# Fitting a minibinder to a HEPN domain surface

A protein surface that mixes hydrophobic and charged side chains poses a chemical problem: a binder must cover the greasy parts without stripping water from polar groups that it cannot pair. The target here, a HEPN domain-containing protein from Hyphomicrobiales, presents such a surface, built mostly from helices. All structures and binding effects described below are computed rather than measured.

Target sequence: MTLERNTLQAIAGAKLRDAELLFQNQRYSNAYYLFGYAAEIAIKSRISRLFQPDTIPDKKFVQDVYSHDLNRLIALAGLFSDLTQSRTASPIFDGHWSAVSDWNEASRYDMIDVFEATAMRNAMVDEEQGIFRWLQERW

Starting minibinder, 77 residues: MTEPERRLARALERLYEKFFGFPREVRERFARELEAQYAKLAADHVEAAVRLGVSRERAERIVAEVFERMRRLFARR

Computed backbone of the complex, before any changes:
Amino acid sequence: MTLERNTLQAIAGAKLRDAELLFQNQRYSNAYYLFGYAAEIAIKSRISRLFQPDTIPDKKFVQDVYSHDLNRLIALAGLFSDLTQSRTASPIFDGHWSAVSDWNEASRYDMIDVFEATAMRNAMVDEEQGIFRWLQERW
Amino acid sequence: MTEPERRLARALERLYEKFFGFPREVRERFARELEAQYAKLAADHVEAAVRLGVSRERAERIVAEVFERMRRLFARR
Repeated sequence: MTLERNTLQAIAGAKLRDAELLFQNQRYSNAYYLFGYAAEIAIKSRISRLFQPDTIPDKKFVQDVYSHDLNRLIALAGLFSDLTQSRTASPIFDGHWSAVSDWNEASRYDMIDVFEATAMRNAMVDEEQGIFRWLQERW
Repeated sequence: MTEPERRLARALERLYEKFFGFPREVRERFARELEAQYAKLAADHVEAAVRLGVSRERAERIVAEVFERMRRLFARR
């Protein structure tokens, strides 16, 4: 486990806690953004396992790593099969991933409704089928 | 309807689509679980609407009306 990976894992957890604090203080657009960002960082922490310093990554791989599209990042992290299996096994998990994966970097320019922030929070932190715990188990 | 009430209704419709937008067999097989989860999340949406000034009774009525309308719509798919 590299130092970068451990640092990214800690940052993802911190962003999740920050998002919860913002949500509880009615800062819904900021909370929504940070919930999605926590998921992005969590996925990127796993992607760091695949980077080998003695190889030259192709241009597409490098561009994809800087993506803010969570579905693209899941594929780069080697989690596409696991995600598909979990979505197929549980419509609840599928609904949660659908809500989280609507997020992208451009969302910070949108006025996020309190209801959309509420749905994102529930999808991320649901005790039984939350997306963040699912990512933690695989990062 | 007031603006916050319209926002609540639209949010509940989107929520329904994310949890029930599956083939009929899947919806029926997981019906109890999906309805329980939707109700749990809808209750959070009621609390958000109350913070925007919608009465609790009105927000709960909107939840019931949207649920019945969407259930009927999806039953024909």

The binder faces the target with its first two helices. Every mutation is in the binder, and each mutant is built from and compared with the running best, initially the starting design.

## 1. F22Y/H45M/A49W

Binder loop residue F22 rests on target P91 and D94. In helix 2, H45 touches target F115 and T118, and A49 also meets F115. When introduced into this binder, F22Y/H45M/A49W is predicted to impair binding severely. No reliable bound arrangement emerges. Tryptophan may be too large for the space at 49, but the three effects cannot be separated.

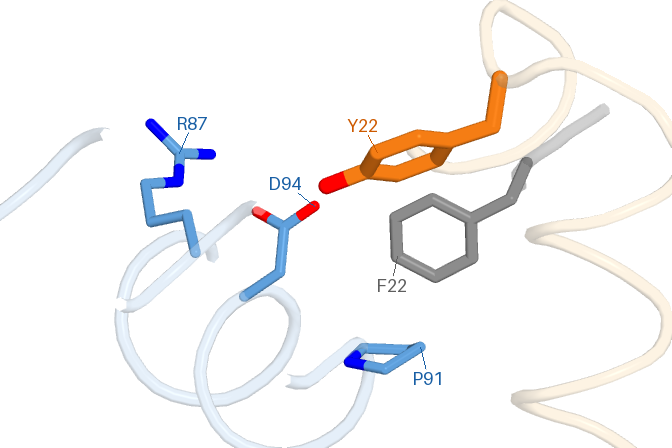
F22Y laid onto the earlier design's pose, with the old side chain gray, the new one orange, and target R87, P91 and D94 blue. Only one of the repeated predictions is pictured each time, with dashes for its possible hydrogen bonds; a bond that most other predictions lack is treated as absent in the text.

## 2. L34Y

L34, in binder helix 2, lies against target P91. The L34Y mutant, set against the running best, is a weaker binder in the prediction. Its placement on the target is uncertain. A rigid ring with a polar tip plausibly fits here less well than leucine.

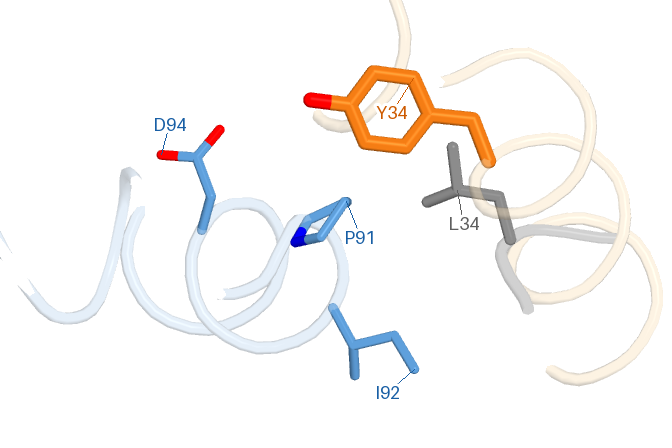
L34Y with target P91, I92 and D94.

## 3. L34M/D44N/A49E

Along helix 2, L34 touches target P91, D44 hydrogen-bonds to target N122, and A49 meets target F115. When L34M/D44N/A49E is introduced into the running best, modelled binding is greatly weakened. The complex has no dependable geometry. Forcing glutamate's charge against an aromatic ring could be costly, although the other mutations may contribute.

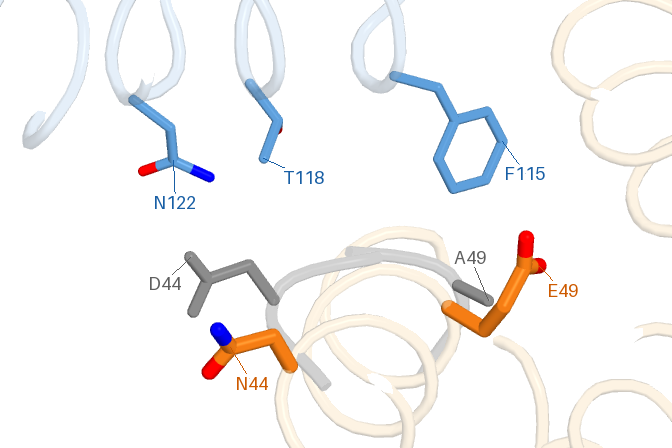
D44N and A49E laid onto the earlier design's pose, with target F115, T118 and N122.

## 4. L41D

L41, in helix 2, contacts the polar target residue N122. According to the prediction, L41D makes the binder better at holding the target. D41 keeps that contact, while binder K18 leaves target S98 and A99 and gains contact with G95. A short polar side chain probably suits asparagine's amide better than leucine does. This mutant becomes the running best.

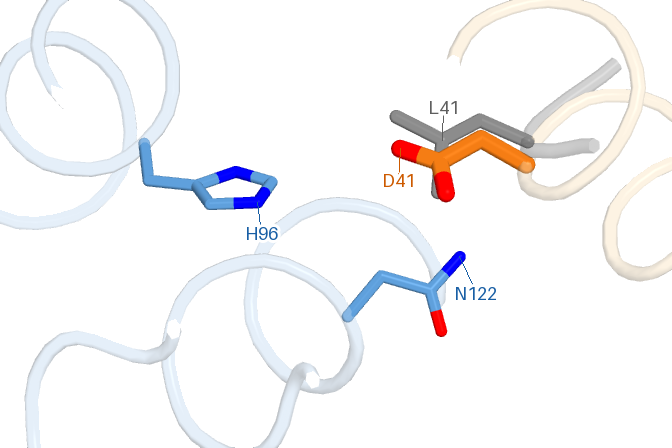
L41D with target H96 and N122.

## 5. K18L/F19S/A49G

In helix 1, K18 now touches target G95 and hydrogen-bonds to H96, and F19 covers target I92 and H96. Binder A49 meets target F115. Assuming the binder acquires K18L/F19S/A49G, the complex is expected to be less stable. L18 and G49 only graze the target, and S19 makes no lasting contact. The lost packing apparently outweighs new hydrogen bonds from binder D41 and R51 to target N122 and Y28, respectively.

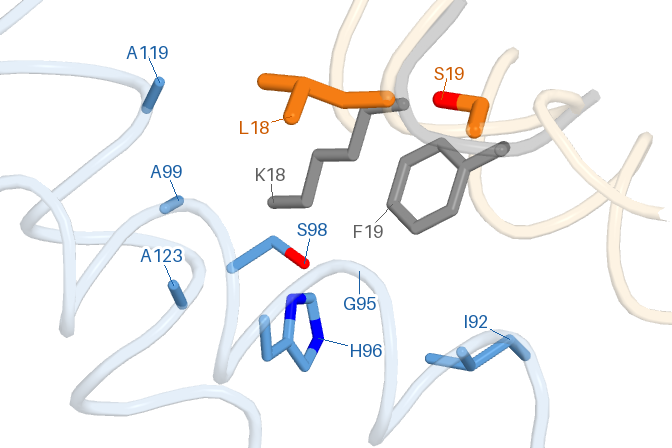
K18L and F19S with target residues including I92, G95, H96 and S98.

## 6. L8F/D44N/A49F

L8 in helix 1 and A49 in helix 2 both contact target F115, while D44 hydrogen-bonds to target N122. Introduced together, L8F/D44N/A49F sharply impairs predicted binding. The binder can no longer be placed with confidence. Two added rings may overcrowd F115, though D44N could share the blame.

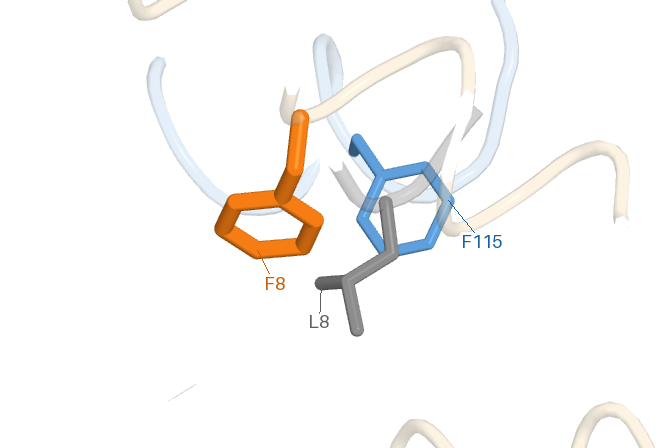
L8F laid onto the earlier design's pose, with target F115.

## 7. R51M

R51, in helix 2, only brushes target F23, Q24 and Y28. Set against the running best, R51M is computed to be a much weaker binder. M51 settles against target Q26, and binder K18 loses contact with target G95. These small shifts do not explain so large an effect, though arginine's charge or hydrogen-bonding capacity may matter.

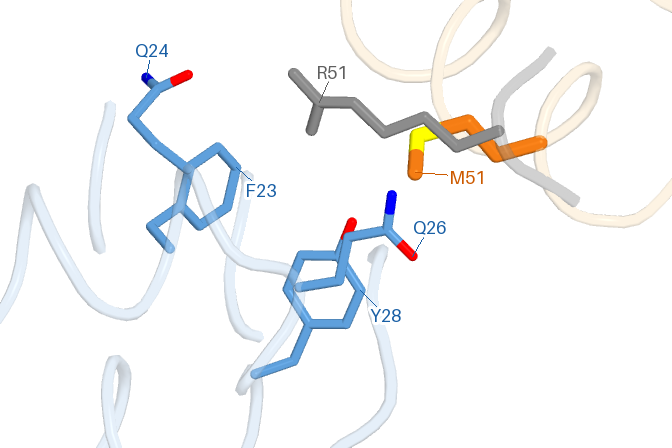
R51M with target F23, Q24, Q26 and Y28.

## 8. D41E/A48G

In helix 2, D41 touches target N122, and A48 sits against target V114 and F115. When D41E/A48G enters the running best, predicted binding is greatly weakened. There is no trustworthy structure to inspect. Glutamate carries its charge farther out and glycine can loosen a helix, so either might be responsible.

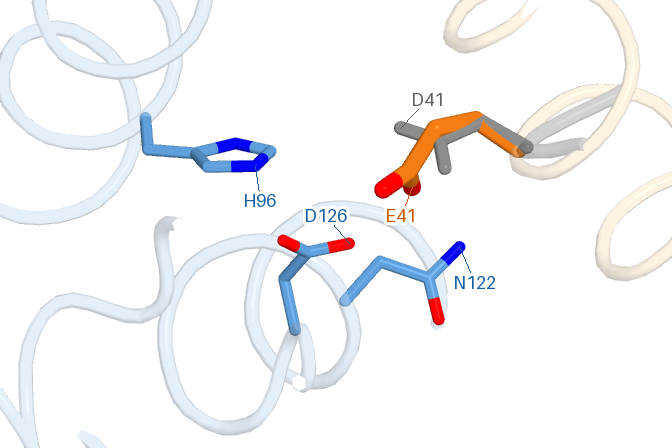
D41E laid onto the earlier design's pose, with target H96, N122 and D126.

## 9. H45D

H45, in helix 2, spans target F115 and T118. According to the prediction, H45D makes the binder far worse at holding the target. D45 retains only F115, and other losses include the hydrogen bond from binder Q37 to target D126. Histidine's ring probably supplies a packing surface that a small carboxylate cannot.

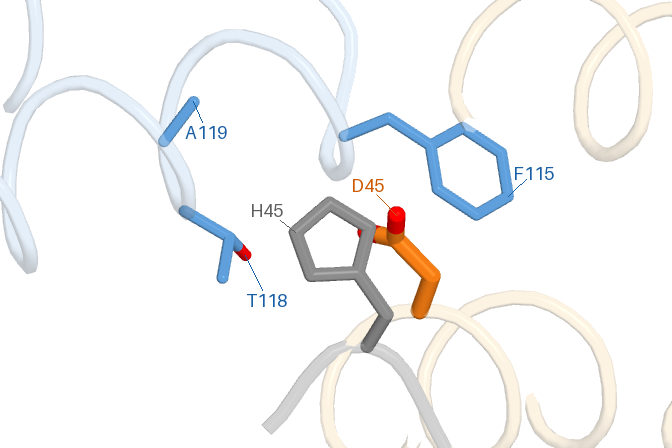
H45D with target F115, T118 and A119.

## 10. A11S

A11, in helix 1, lies against target F115. If the binder acquires A11S, the modelled complex is less stable. S11 keeps the contact, so the likely cost is chemical: a hydroxyl beside the ring may give up water without finding a good hydrogen-bond partner.

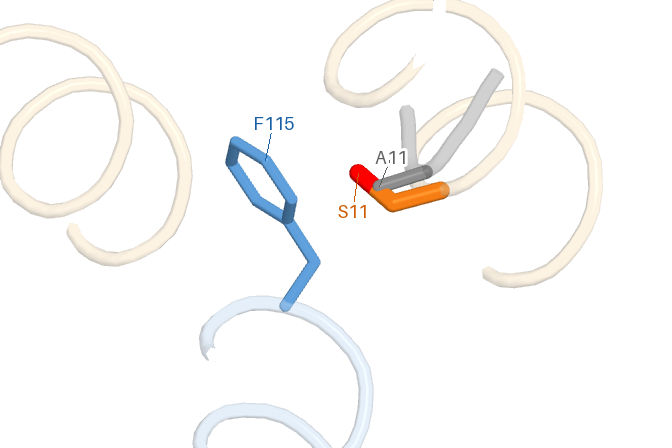
A11S with target F115.

## 11. L34Y

Binder L34 still rests on target P91, now in a design carrying D41. The L34Y mutant, set against this running best, is predicted to be a far weaker binder. Again its position is unresolved. The same direction in two backgrounds suggests a local misfit of tyrosine.

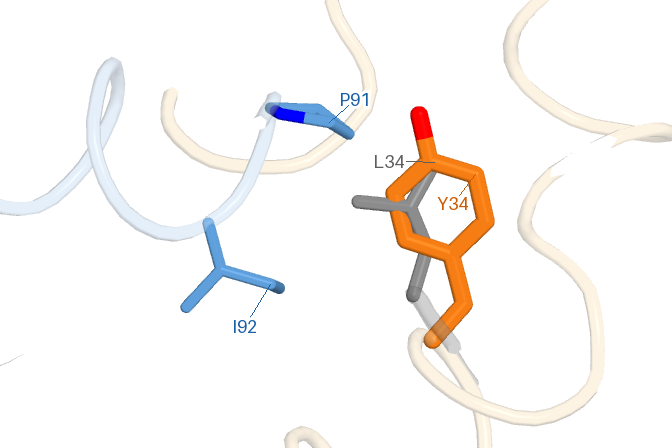
L34Y with target P91 and I92.

## 12. R7L/F22L/F30D

R7, in helix 1, forms a salt bridge with target D113 and touches F115. Binder F22 contacts target P91 and D94, and F30, in helix 2, also meets P91. When R7L/F22L/F30D is introduced, computed binding is essentially unchanged. L7 still reaches F115 and D30 still reaches P91, while L22 makes only glancing contact. Either the original side chains are dispensable or gains, such as binder K18 meeting target A99, offset their loss. These mutations are not carried forward.

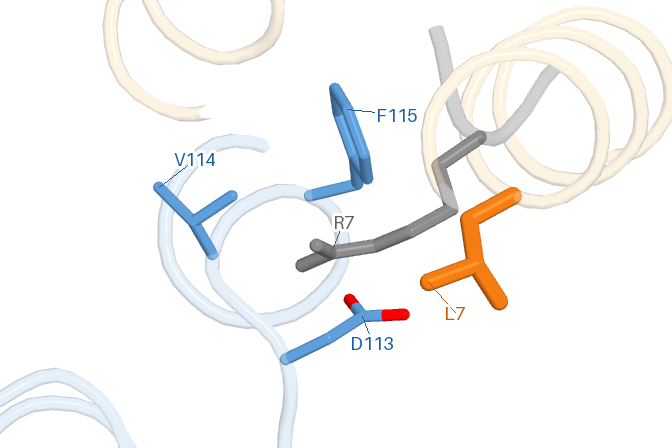
R7L with target D113, V114 and F115.

## 13. F19A

Binder F19 lays its ring across target I92 and H96. The prediction is that F19A makes the binder much worse at holding the target. A19 has no persistent partner, and binder F22, Q37 and D41 each lose an interaction too. The ring therefore seems to anchor this region and position the contacts around it.

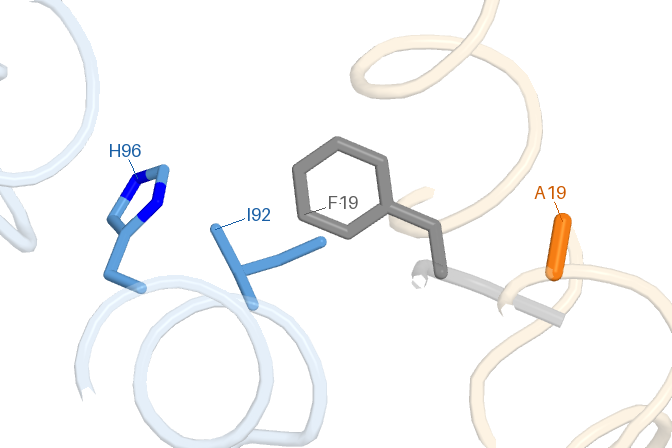
F19A with target I92 and H96.

## 14. F19T

The same binder ring over target I92 and H96 now becomes threonine. With F19T, the complex is expected to be less stable. T19 fails to engage the target steadily, and binder Q37 and H45 lose target D126 and T118, respectively. Binder D41 trades packing for a hydrogen bond with target N122. Threonine, like alanine and serine, is probably too short.

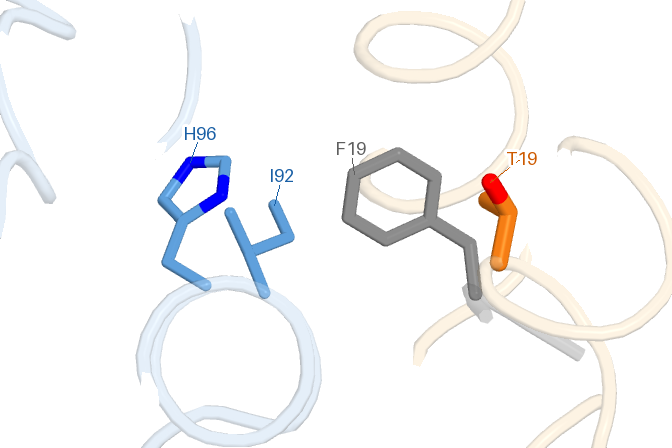
F19T with target I92 and H96.

## 15. K18R/A48G/F67L

Binder K18 contacts target G95 and H96, and A48 touches target V114 and F115. F67, in helix 3, has no regular target contact. When introduced into this binder, K18R/A48G/F67L improves predicted binding.

R18 lies on target G95 and A99, while G48 only skims its old partners. Binder R14 gains a salt bridge to target E116, and R51 meets target Q26 and hydrogen-bonds to Y28. A small reseating of the binder could explain these gains, but no single mutation can be credited. All three join L41D in the running best.

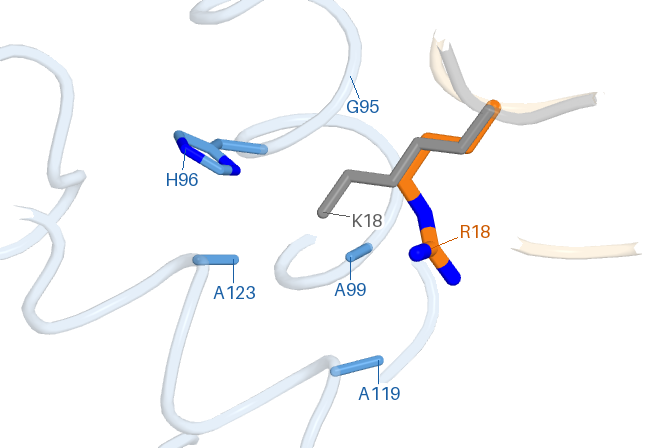
K18R with target residues including G95, H96 and A99.

## 16. P4A/D41E

P4, early in helix 1, scarcely reaches target F115, and D41 contacts target N122. Set against the running best, P4A/D41E is a much weaker binder in the model. Both contacts persist, but E41 comes close to the negative charge of target D126, and binder R14 loses its salt bridge. Repulsion from the longer acid would also fit mutant 8, although neither mutant isolates D41E.

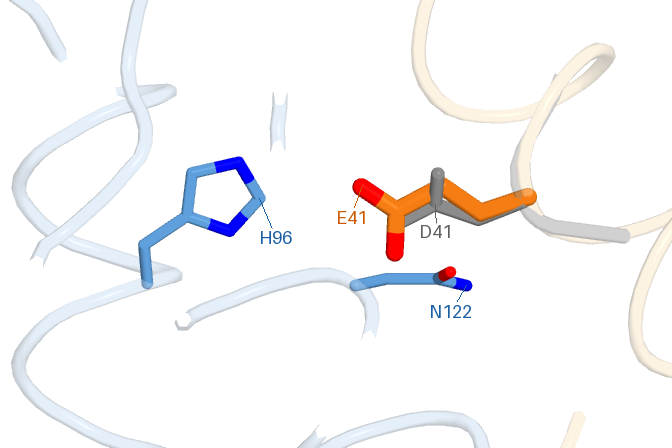
D41E with target H96 and N122.

## 17. R7N/F30E

Binder R7 leans on target F115, and F30 on target P91. When R7N/F30E is introduced into the running best, predicted binding falls steeply. Both replacements keep their partners, so the contacts offer no explanation. Mutant 12 tolerates an acid at 30 alongside leucine at 7, which hints that position 7 needs the nonpolar length that asparagine lacks. The backgrounds differ, however.

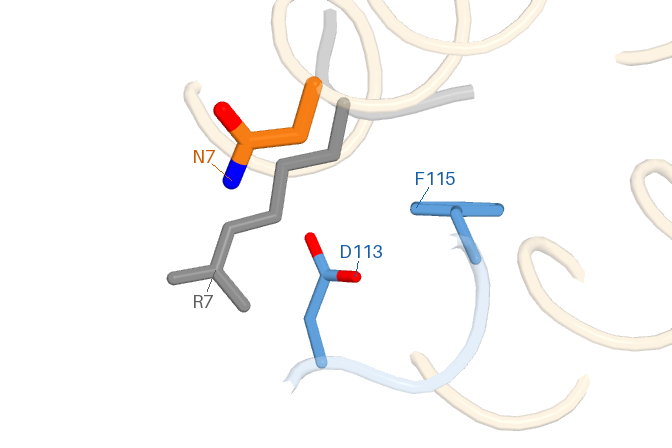
R7N with target D113 and F115.

## 18. F19Y/V26F

Binder F19 covers target I92 and H96, and V26, in helix 2, touches target P91. According to the prediction, F19Y/V26F leaves the binder far worse at holding the target. Y19 keeps its partners, adds target G95 and hydrogen-bonds to H96, whereas F26 leaves P91 and merely brushes target T88. The cost may lie in that lost packing or in burying tyrosine's hydroxyl.

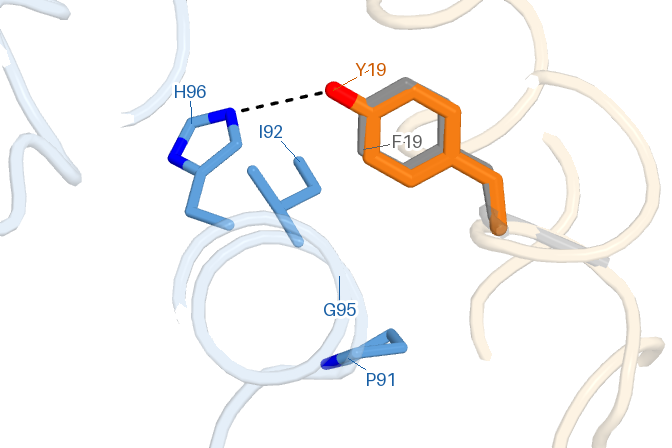
F19Y with target P91, I92, G95 and H96.

## 19. A9E/F22G

A9, in helix 1, has no lasting target contact, while loop residue F22 rests on target P91 and D94. Assuming the binder acquires A9E/F22G, the complex is predicted to be more stable. Neither new residue steadily touches the target, so contacts do not account for the gain. Glycine might relax the loop, or glutamate might pair with nearby binder arginines. Both mutations are kept.

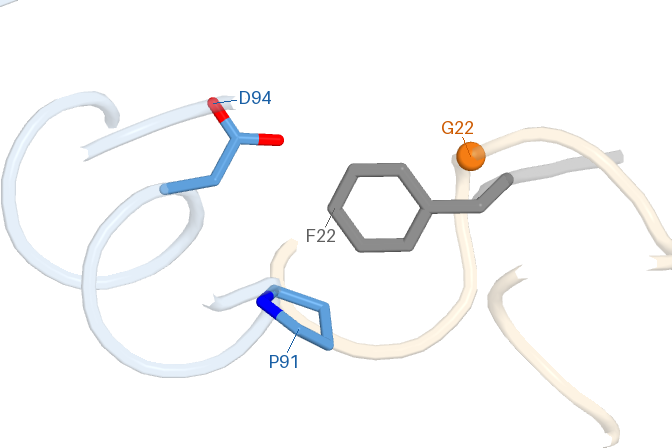
F22G with target P91 and D94.

## What this target wants from a binder

The overall best design carries A9E/K18R/F22G/L41D/A48G/F67L. Its interface is modelled with confidence, and it is predicted to bind far better than the start.

Final sequence: MTEPERRLERALERLYERFFGGPREVRERFARELEAQYAKDAADHVEGAVRLGVSRERAERIVAEVLERMRRLFARR

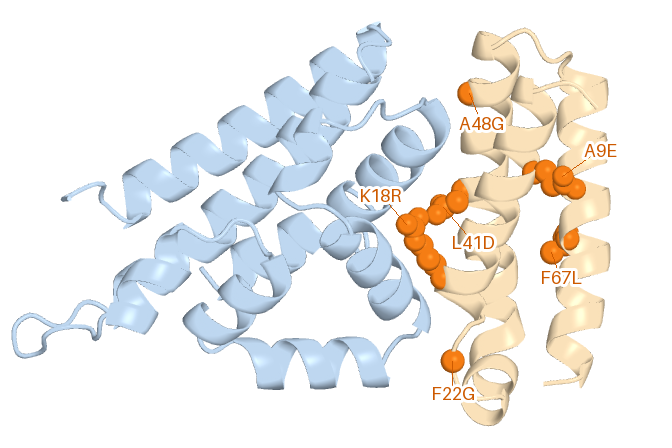
The whole final complex, with the target pale blue, the binder pale orange and side chains that differ from the start as orange spheres.

The predictions favor a close, largely nonpolar enclosure for target F115, formed by binder R7, L8, A11, H45, A49 and L52. Alanine is preferred to serine at 11, and histidine to aspartate at 45. Alanine also looks safest at 49, though its replacements all come with other mutations.

At the other hydrophobic patch, they favor phenylalanine at 19 over target I92 and H96, with binder V26, F30 and L34 around target P91. The ring at binder position 22 appears dispensable.

Among polar contacts, the favored design places short aspartates at 41 and 44 beside target N122, and arginine at 51 beside target Q26 and Y28. Binder R18 and K40 form salt bridges with target D102 and D126, respectively, although their individual value is untested.

The predictions argue against shrinking position 19, or placing tyrosine at 34 or methionine at 51. More tentatively, they disfavor crowding target F115 with large rings and extending the acid at 41 toward target D126.